# Fitting a nanobody to a DUF3617 family protein

How can a binder cover nonpolar side chains while accommodating the charged and polar groups scattered among them? That is the problem posed by this site on a DUF3617 family protein from Pseudocitrobacter faecalis, a surface made mostly of strands. The binder is a nanobody, with three variable loops (CDR1 to CDR3) on a supporting framework.

Target sequence: MKRVKLAAIFAFTLAGSHSAMALDIQPGEWVRESTGKTTHVCYTEKMVAHLKKISPGNETTKEGCTNKYTKNTDTLLVNETICYKQDTKMHSVVEEKKISDTELRMNIKMDLESGGKKASFNTETVEKFVGKECSEASKGKAQK

Starting nanobody: EVQLVESGGGLVQAGGSLRLSCVASGIIVFTPALAWYRQPPGNERDWVATIAPRFITYADSVKGRFTVSRDNAKNTLYLQMNSLEPEDTATYYCWDWQRQIWGQGTLVTVSS

Folding the sequences together gives this model.
Amino acid sequence: MKRVKLAAIFAFTLAGSHSAMALDIQPGEWVRESTGKTTHVCYTEKMVAHLKKISPGNETTKEGCTNKYTKNTDTLLVNETICYKQDTKMHSVVEEKKISDTELRMNIKMDLESGGKKASFNTETVEKFVGKECSEASKGKAQK
Amino acid sequence: EVQLVESGGGLVQAGGSLRLSCVASGIIVFTPALAWYRQPPGNERDWVATIAPRFITYADSVKGRFTVSRDNAKNTLYLQMNSLEPEDTATYYCWDWQRQIWGQGTLVTVSS
């Protein structure tokens, strides 16, 4: 059978044609740099595989907060959170961008009103790949 | 899988001090805003404090006695509680605003 024409790609509601678009993170140990300090983190295969289950546009509302992923492509994951919970109003946009197989960049924009005070900020965090095997420390679990 | 784990609770005399920790693990997406809540026995969870970059606020009932801080490199949130009163008796929870998740809680009991 000949390949389906490119025009059918716009009909994402069509059954029988499917491409799982998701941020492509290499599983393994990464180092996260924030404000001159570093943290080792482990992105497991299960965590990375879960990204493929994220459908852009789907909303989750829980405890006065609405969470939505607005983009999930090979190179970009965008999450938007809006909260009205007790004394807190918050709007955040978190972008995780793949620069390469060994480098990710996260950008965070936030407007926050809590306890009668307001703040806005925009920050960037860099993550770099260390290796496929995670150290016990990078797993982030205090199994004591 | 993302988890929040509180620790540092226990029994303390009125007027005493206690330091709580909340460690986040399994994070792909860094969370800029975290909070402490507490649930007194038989009551609902009440907001205690919120922290984000260059932003810290407290409930009136704890201002001047409690201090929140965090170590972003370790994904650890702290609550320093001084001048504890019996009314501070509660299970203390950390809350992640982005992931909308709670820790399992740590019990603080303040005796007379």

All structures and changes in binding are computed, and none has been checked by experiment. Numbering runs sequentially along each chain, without an antibody numbering scheme. Every mutation is in the nanobody, and each round is compared with the template, the best design up to that point.

## 1. What does Gln100Met do in CDR3?

Result: It is predicted to strengthen binding and enters the template. Glutamine lies against the target's Lys62 and Cys65 and hydrogen-bonds to the Cys65 backbone. Methionine gives up that bond, keeps a backbone hydrogen bond to Lys62, and extends its reach to the target's Thr60, Thr66 and Asn67. Broader packing by a flexible, nonpolar chain probably outweighs the lost bond.

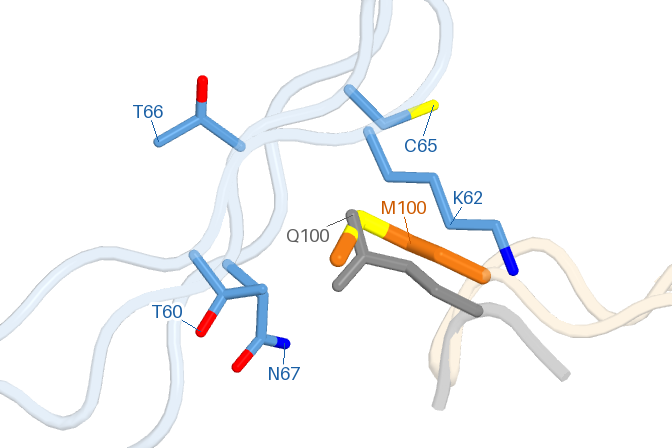
Gln100Met beside Thr60, Lys62, Cys65, Thr66 and Asn67, with the old side chain gray, the new one orange and target residues blue. These views use one predicted model apiece and draw its polar contacts as dashes; the discussion ignores those that don't recur across predictions.

## 2. How does Pro53Asp/Met100Asp fare?

Result: The pair is predicted to be severely damaging and is discarded. In the template, Pro53 of CDR2 rests on the target's Phe121, and Met100 covers the patch around Cys65. Neither aspartate can be placed reliably in the new model. Putting charges into these packed positions is plausibly costly, but the blame cannot be divided between them.

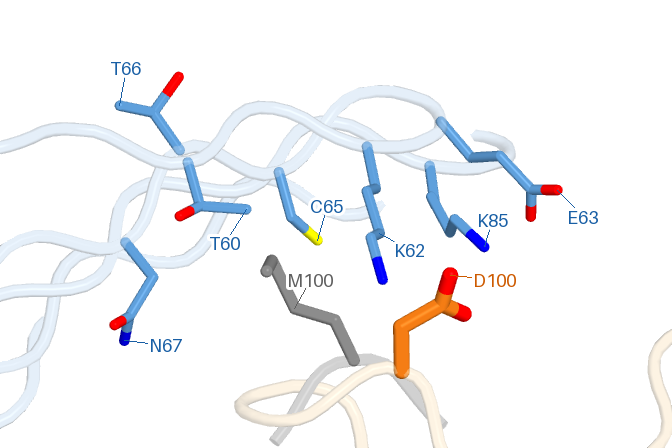
Met100Asp with the target's Lys62, Glu63, Cys65 and Lys85 among the residues shown.

## 3. What follows from Gly26Tyr in CDR1?

Result: The modelled interaction gets weaker, so glycine stays. Neither residue touches the target consistently. Elsewhere, the binder's Ile28 leaves the target's Tyr43 and Met47, Gln98 loses its hydrogen bond to target Ser92, and Phe30 gains target Arg32 and Thr125. The effect seems indirect: glycine may permit a loop shape that tyrosine disfavors.

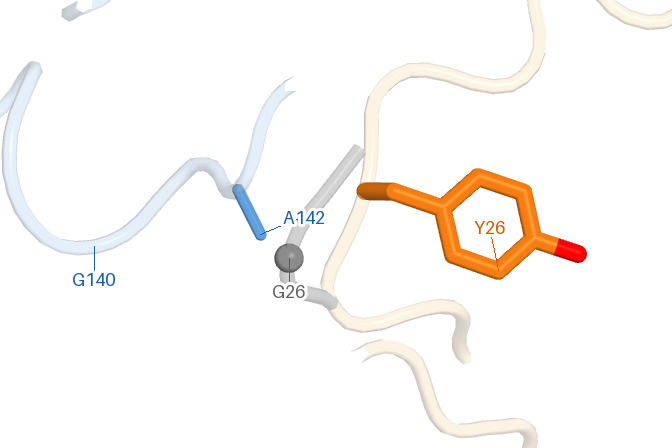
Gly26Tyr with the target's Gly140 and Ala142.

## 4. What does Phe30Tyr change in CDR1?

Result: It is predicted to be tolerated, and the template is unchanged. Both rings sit against the target's Met106 and Ile108, and the added hydroxyl brings no evident benefit.

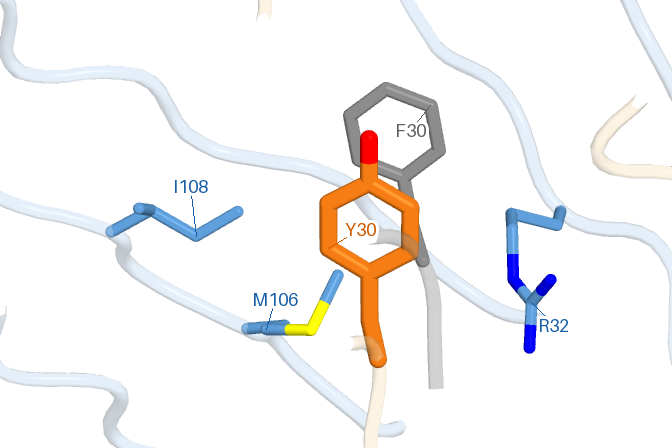
Phe30Tyr near the target's Arg32, Met106 and Ile108.

## 5. And Phe30Ile?

Result: Predicted binding stays about level, and phenylalanine is retained. Isoleucine keeps the target's Met106, loses Ile108 and picks up Arg32 and Thr125. An aromatic ring appears unnecessary here.

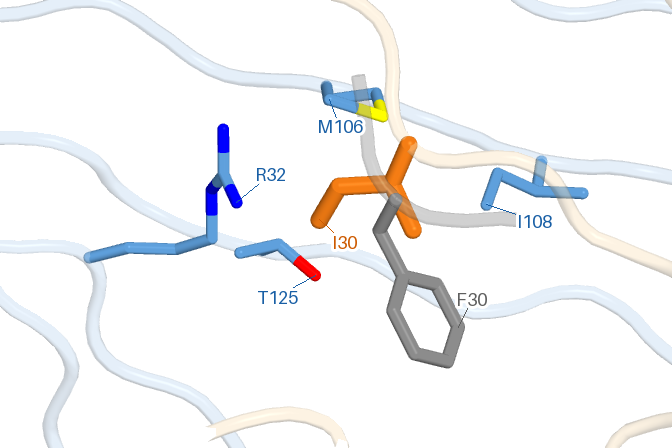
Phe30Ile with the target's Arg32, Met106, Ile108 and Thr125.

## 6. What happens with Ala52Glu in CDR2?

Result: It is predicted to destabilize the complex greatly and is dropped. Alanine touches the target's Phe121, and glutamate reaches Met110 as well. However, the binder's Phe55 and Thr57 both lose their packing against target Ser114, and Phe55 also leaves Lys118. A larger, charged group among nonpolar neighbors probably pays to shed its water and disturbs the rest of the loop.

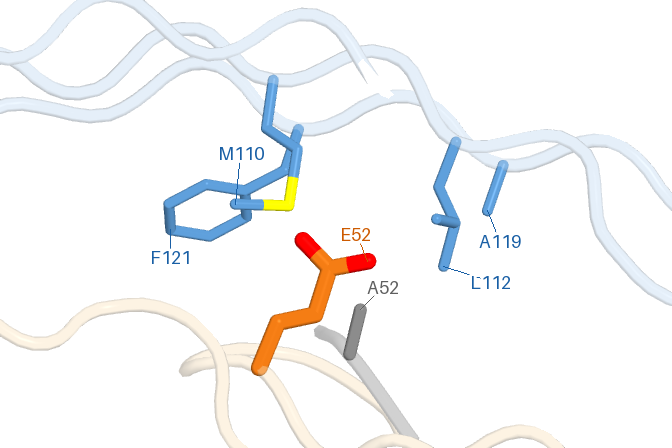
Ala52Glu among the target's Met110, Leu112, Ala119 and Phe121.

## 7. How does Phe55Glu affect CDR2?

Result: The modelled interaction gets much weaker, and the template stands. Phenylalanine spreads across the target's Leu112, Ser114, Lys117, Lys118 and Ala119. Glutamate only grazes Ala119, the nanobody settles differently, and its Thr57 no longer rests on Ser114. Although the lysines might seem to invite an acid, this patch apparently favors nonpolar cover, which their long carbon chains can also accept.

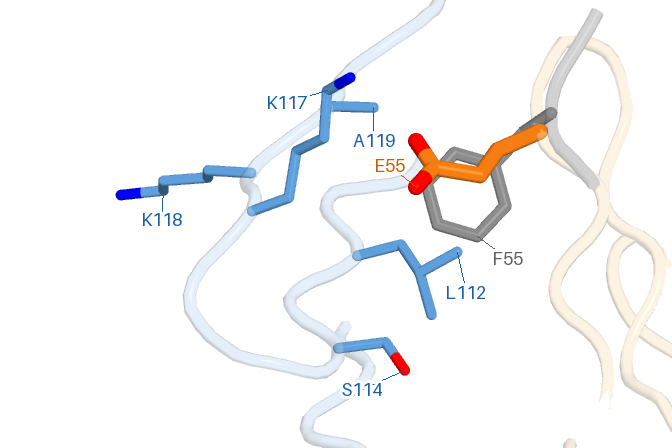
Phe55Glu beside the target's Leu112, Ser114, Lys117, Lys118 and Ala119.

## 8. What about Met100Lys?

Result: Lysine is predicted to weaken binding sharply, so methionine remains. Of methionine's target partners, only Cys65 survives, joined by Thr81. Other binder residues suffer too: Trp97 leaves Cys65, Gln98 loses its backbone hydrogen bond to Asn67, and Trp102 stops packing against Glu63. Lysine is as flexible as methionine, so its charge, near the target's Lys62, is the likely difficulty.

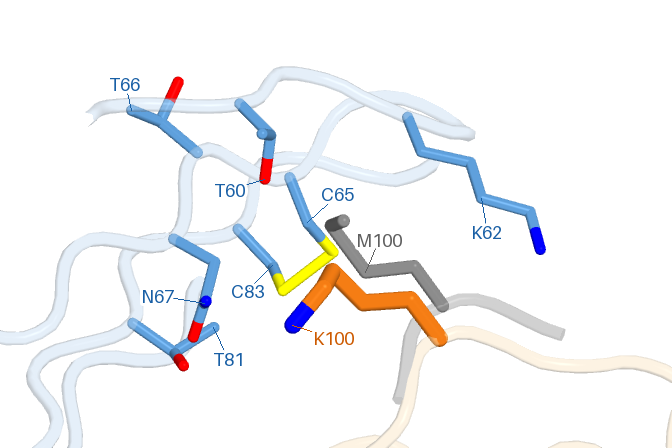
Met100Lys with the target's Lys62, Cys65, Asn67, Thr81 and neighboring residues.

## 9. What is the effect of Trp97Phe in CDR3?

Result: It is predicted to stabilize the complex and joins Met100 in the template. Tryptophan contacts the target's Cys65, Cys83, Lys85, Thr88 and Met90, while phenylalanine concentrates on Cys83, Thr88 and Met90. The binder's Pro32 gains target Val94 and Gln98 gains Asn79, although Ala33, Ala52 and Gln98 each give up a partner. The smaller ring may let the loops seat more comfortably, but the contacts alone do not explain the gain.

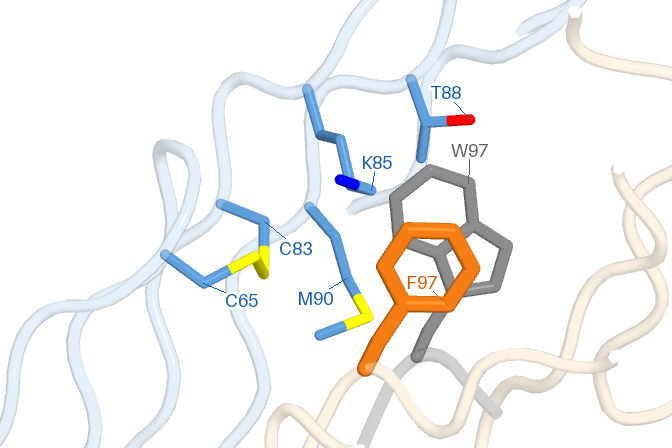
Trp97Phe with the target's Cys65, Cys83, Lys85, Thr88 and Met90.

## 10. How does Pro32Gly/Phe55Leu compare?

Result: The pair is predicted to be tolerated and is not adopted. In CDR1, proline meets the target's Val94, Ile108 and Met110, whereas glycine merely brushes Met110 and Phe121, and the binder's Phe30 loses Met106 and Ile108. Leucine at 55 preserves contact with target Leu112, Lys117 and Ala119. This suggests that nonpolar bulk can stand in for the ring, though the two mutations could offset each other.

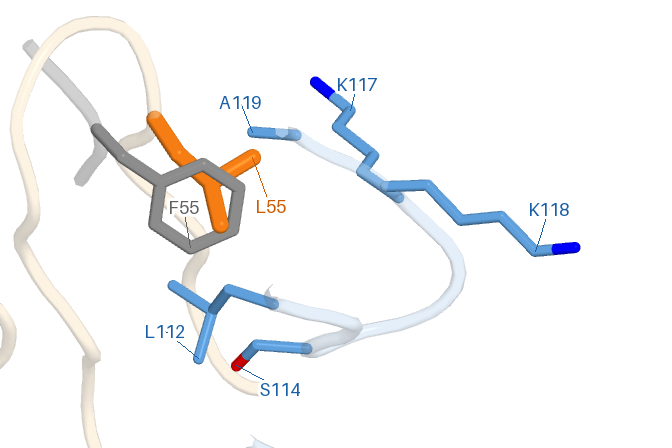
Phe55Leu beside the target's Leu112, Ser114, Lys117, Lys118 and Ala119.

## 11. What does Phe30Ile/Pro32Ile do?

Result: The modelled interaction is essentially unchanged, as is the template. Ile30 matches phenylalanine's contacts with the target's Arg32, Met106 and Ile108. Ile32 keeps Ile108 and Met110 and trades Val94 for Phe121. This nonpolar stretch seems to accept several shapes.

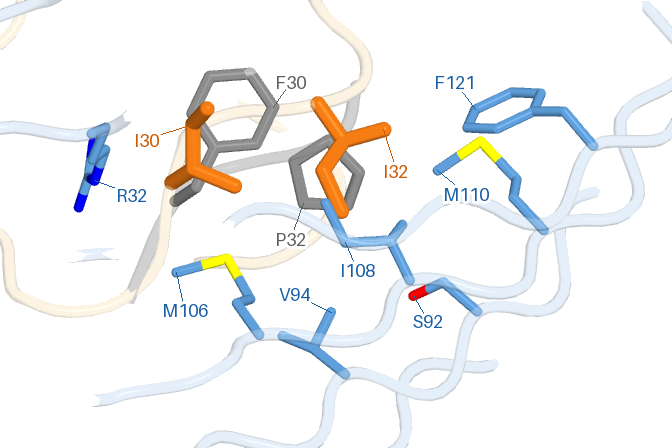
Phe30Ile/Pro32Ile near the target's Arg32, Val94, Met106, Ile108, Met110 and Phe121.

## 12. What comes of Ile28Ala in CDR1?

Result: It is predicted to be neutral, and isoleucine stays. Isoleucine leans on Met47 and Leu51 in a target helix, while alanine makes no lasting contact. The helix contact therefore seems to contribute little, and its loss is unlikely to explain round 3 by itself.

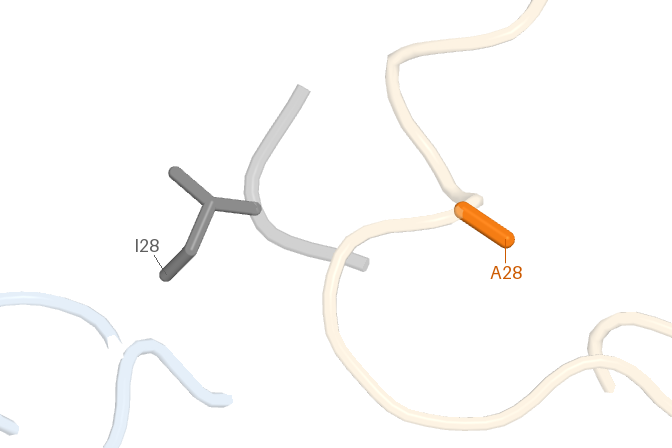
Ile28Ala, with the old binder overlaid on the new pose and no target residue near enough to draw.

## 13. How does Phe30Gln fare?

Result: Predicted binding hardly moves, so the template keeps phenylalanine. Glutamine holds on to the target's Arg32 and Met106 but loses Ile108. Position 30 thus accepts even a polar amide, perhaps because it lies where the nonpolar patch meets water.

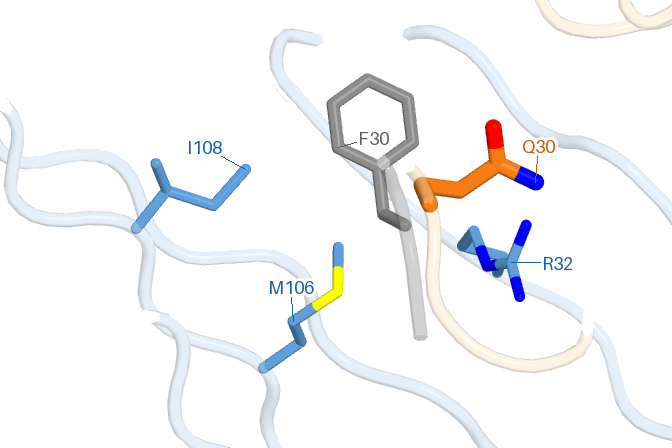
Phe30Gln with the target's Arg32, Met106 and Ile108.

## 14. What does Pro32Ala change?

Result: Alanine is predicted to be tolerated but is not carried forward. It keeps the target's Ile108 and exchanges Val94 and Met110 for Phe121. The binder's Ala33 now touches Met110 and Ala52 touches Phe121, so neighbors may compensate for the missing proline ring.

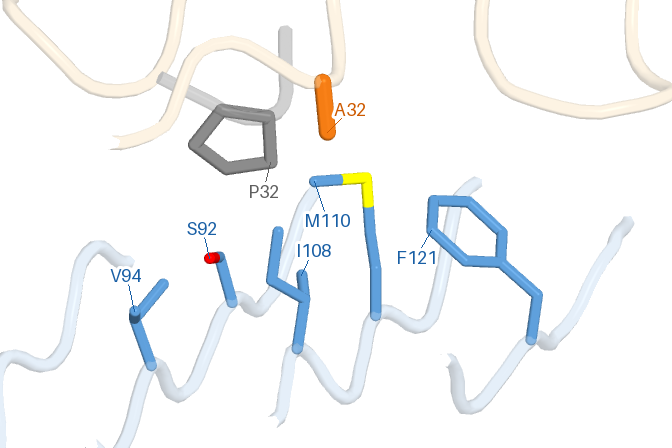
Pro32Ala near the target's Val94, Ile108, Met110 and Phe121.

## 15. What is the effect of Val29Pro/Arg99Asn?

Result: The pair is predicted to be advantageous and becomes part of the template. In CDR1, valine only skims the target's Leu77 and Val94, whereas proline nestles against Tyr69, Asn79 and Val94. In CDR3, neither arginine nor asparagine at 99 holds a regular contact. The adjacent Gln98, however, gains hydrogen bonds to target Asn79 and Thr81, while framework Arg45 loses its backbone bond to target Gln86. Closer CDR1 packing and a better placed Gln98 could both help, and neither mutation can be credited alone.

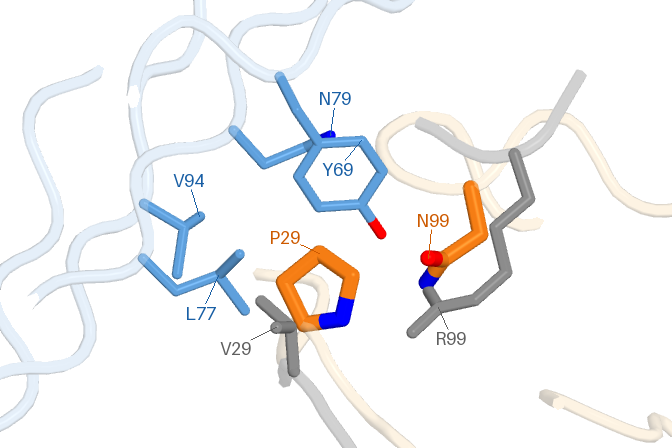
Val29Pro/Arg99Asn with the target's Tyr69, Leu77, Asn79 and Val94.

## What does this target want from a binder?

The best design carries Val29Pro/Trp97Phe/Arg99Asn/Gln100Met. It is predicted to bind far more strongly than the starting nanobody, and its interface is modelled with confidence.

Final nanobody: EVQLVESGGGLVQAGGSLRLSCVASGIIPFTPALAWYRQPPGNERDWVATIAPRFITYADSVKGRFTVSRDNAKNTLYLQMNSLEPEDTATYYCWDFQNMIWGQGTLVTVSS

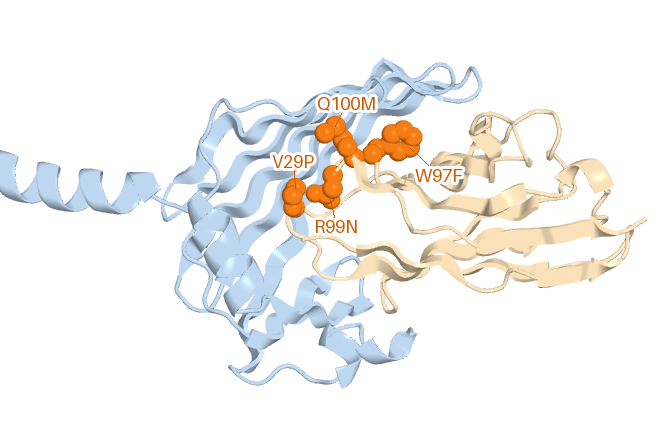
The whole final complex, with the target pale blue, the binder pale orange and side chains that differ from the start as orange spheres.

The predictions favor uncharged side chains that fit the target's strands closely. In CDR3, that means methionine at 100 over the target's Cys65, and phenylalanine rather than tryptophan at 97 against Cys83 and Met90. In CDR2, they favor a small residue at 52 and a sizeable nonpolar one at 55, over target Leu112 and Ala119. Pro29 and Asn99 are favored as a pair, while binder positions 28, 30 and 32 allow considerable variation.

Polar and framework contacts surround this packing, although no round mutates them. Binder Gln98 hydrogen-bonds to the target's Asn67, Asn79, Thr81 and Ser92, Thr50 and Thr57 to Ser114, Tyr37 to Asp87, and Trp102 to Glu63.

The predictions argue against tyrosine in place of Gly26 and, most strongly, against charge at the packed positions: glutamate at 52 or 55, lysine at 100, or aspartates at 53 and 100 together.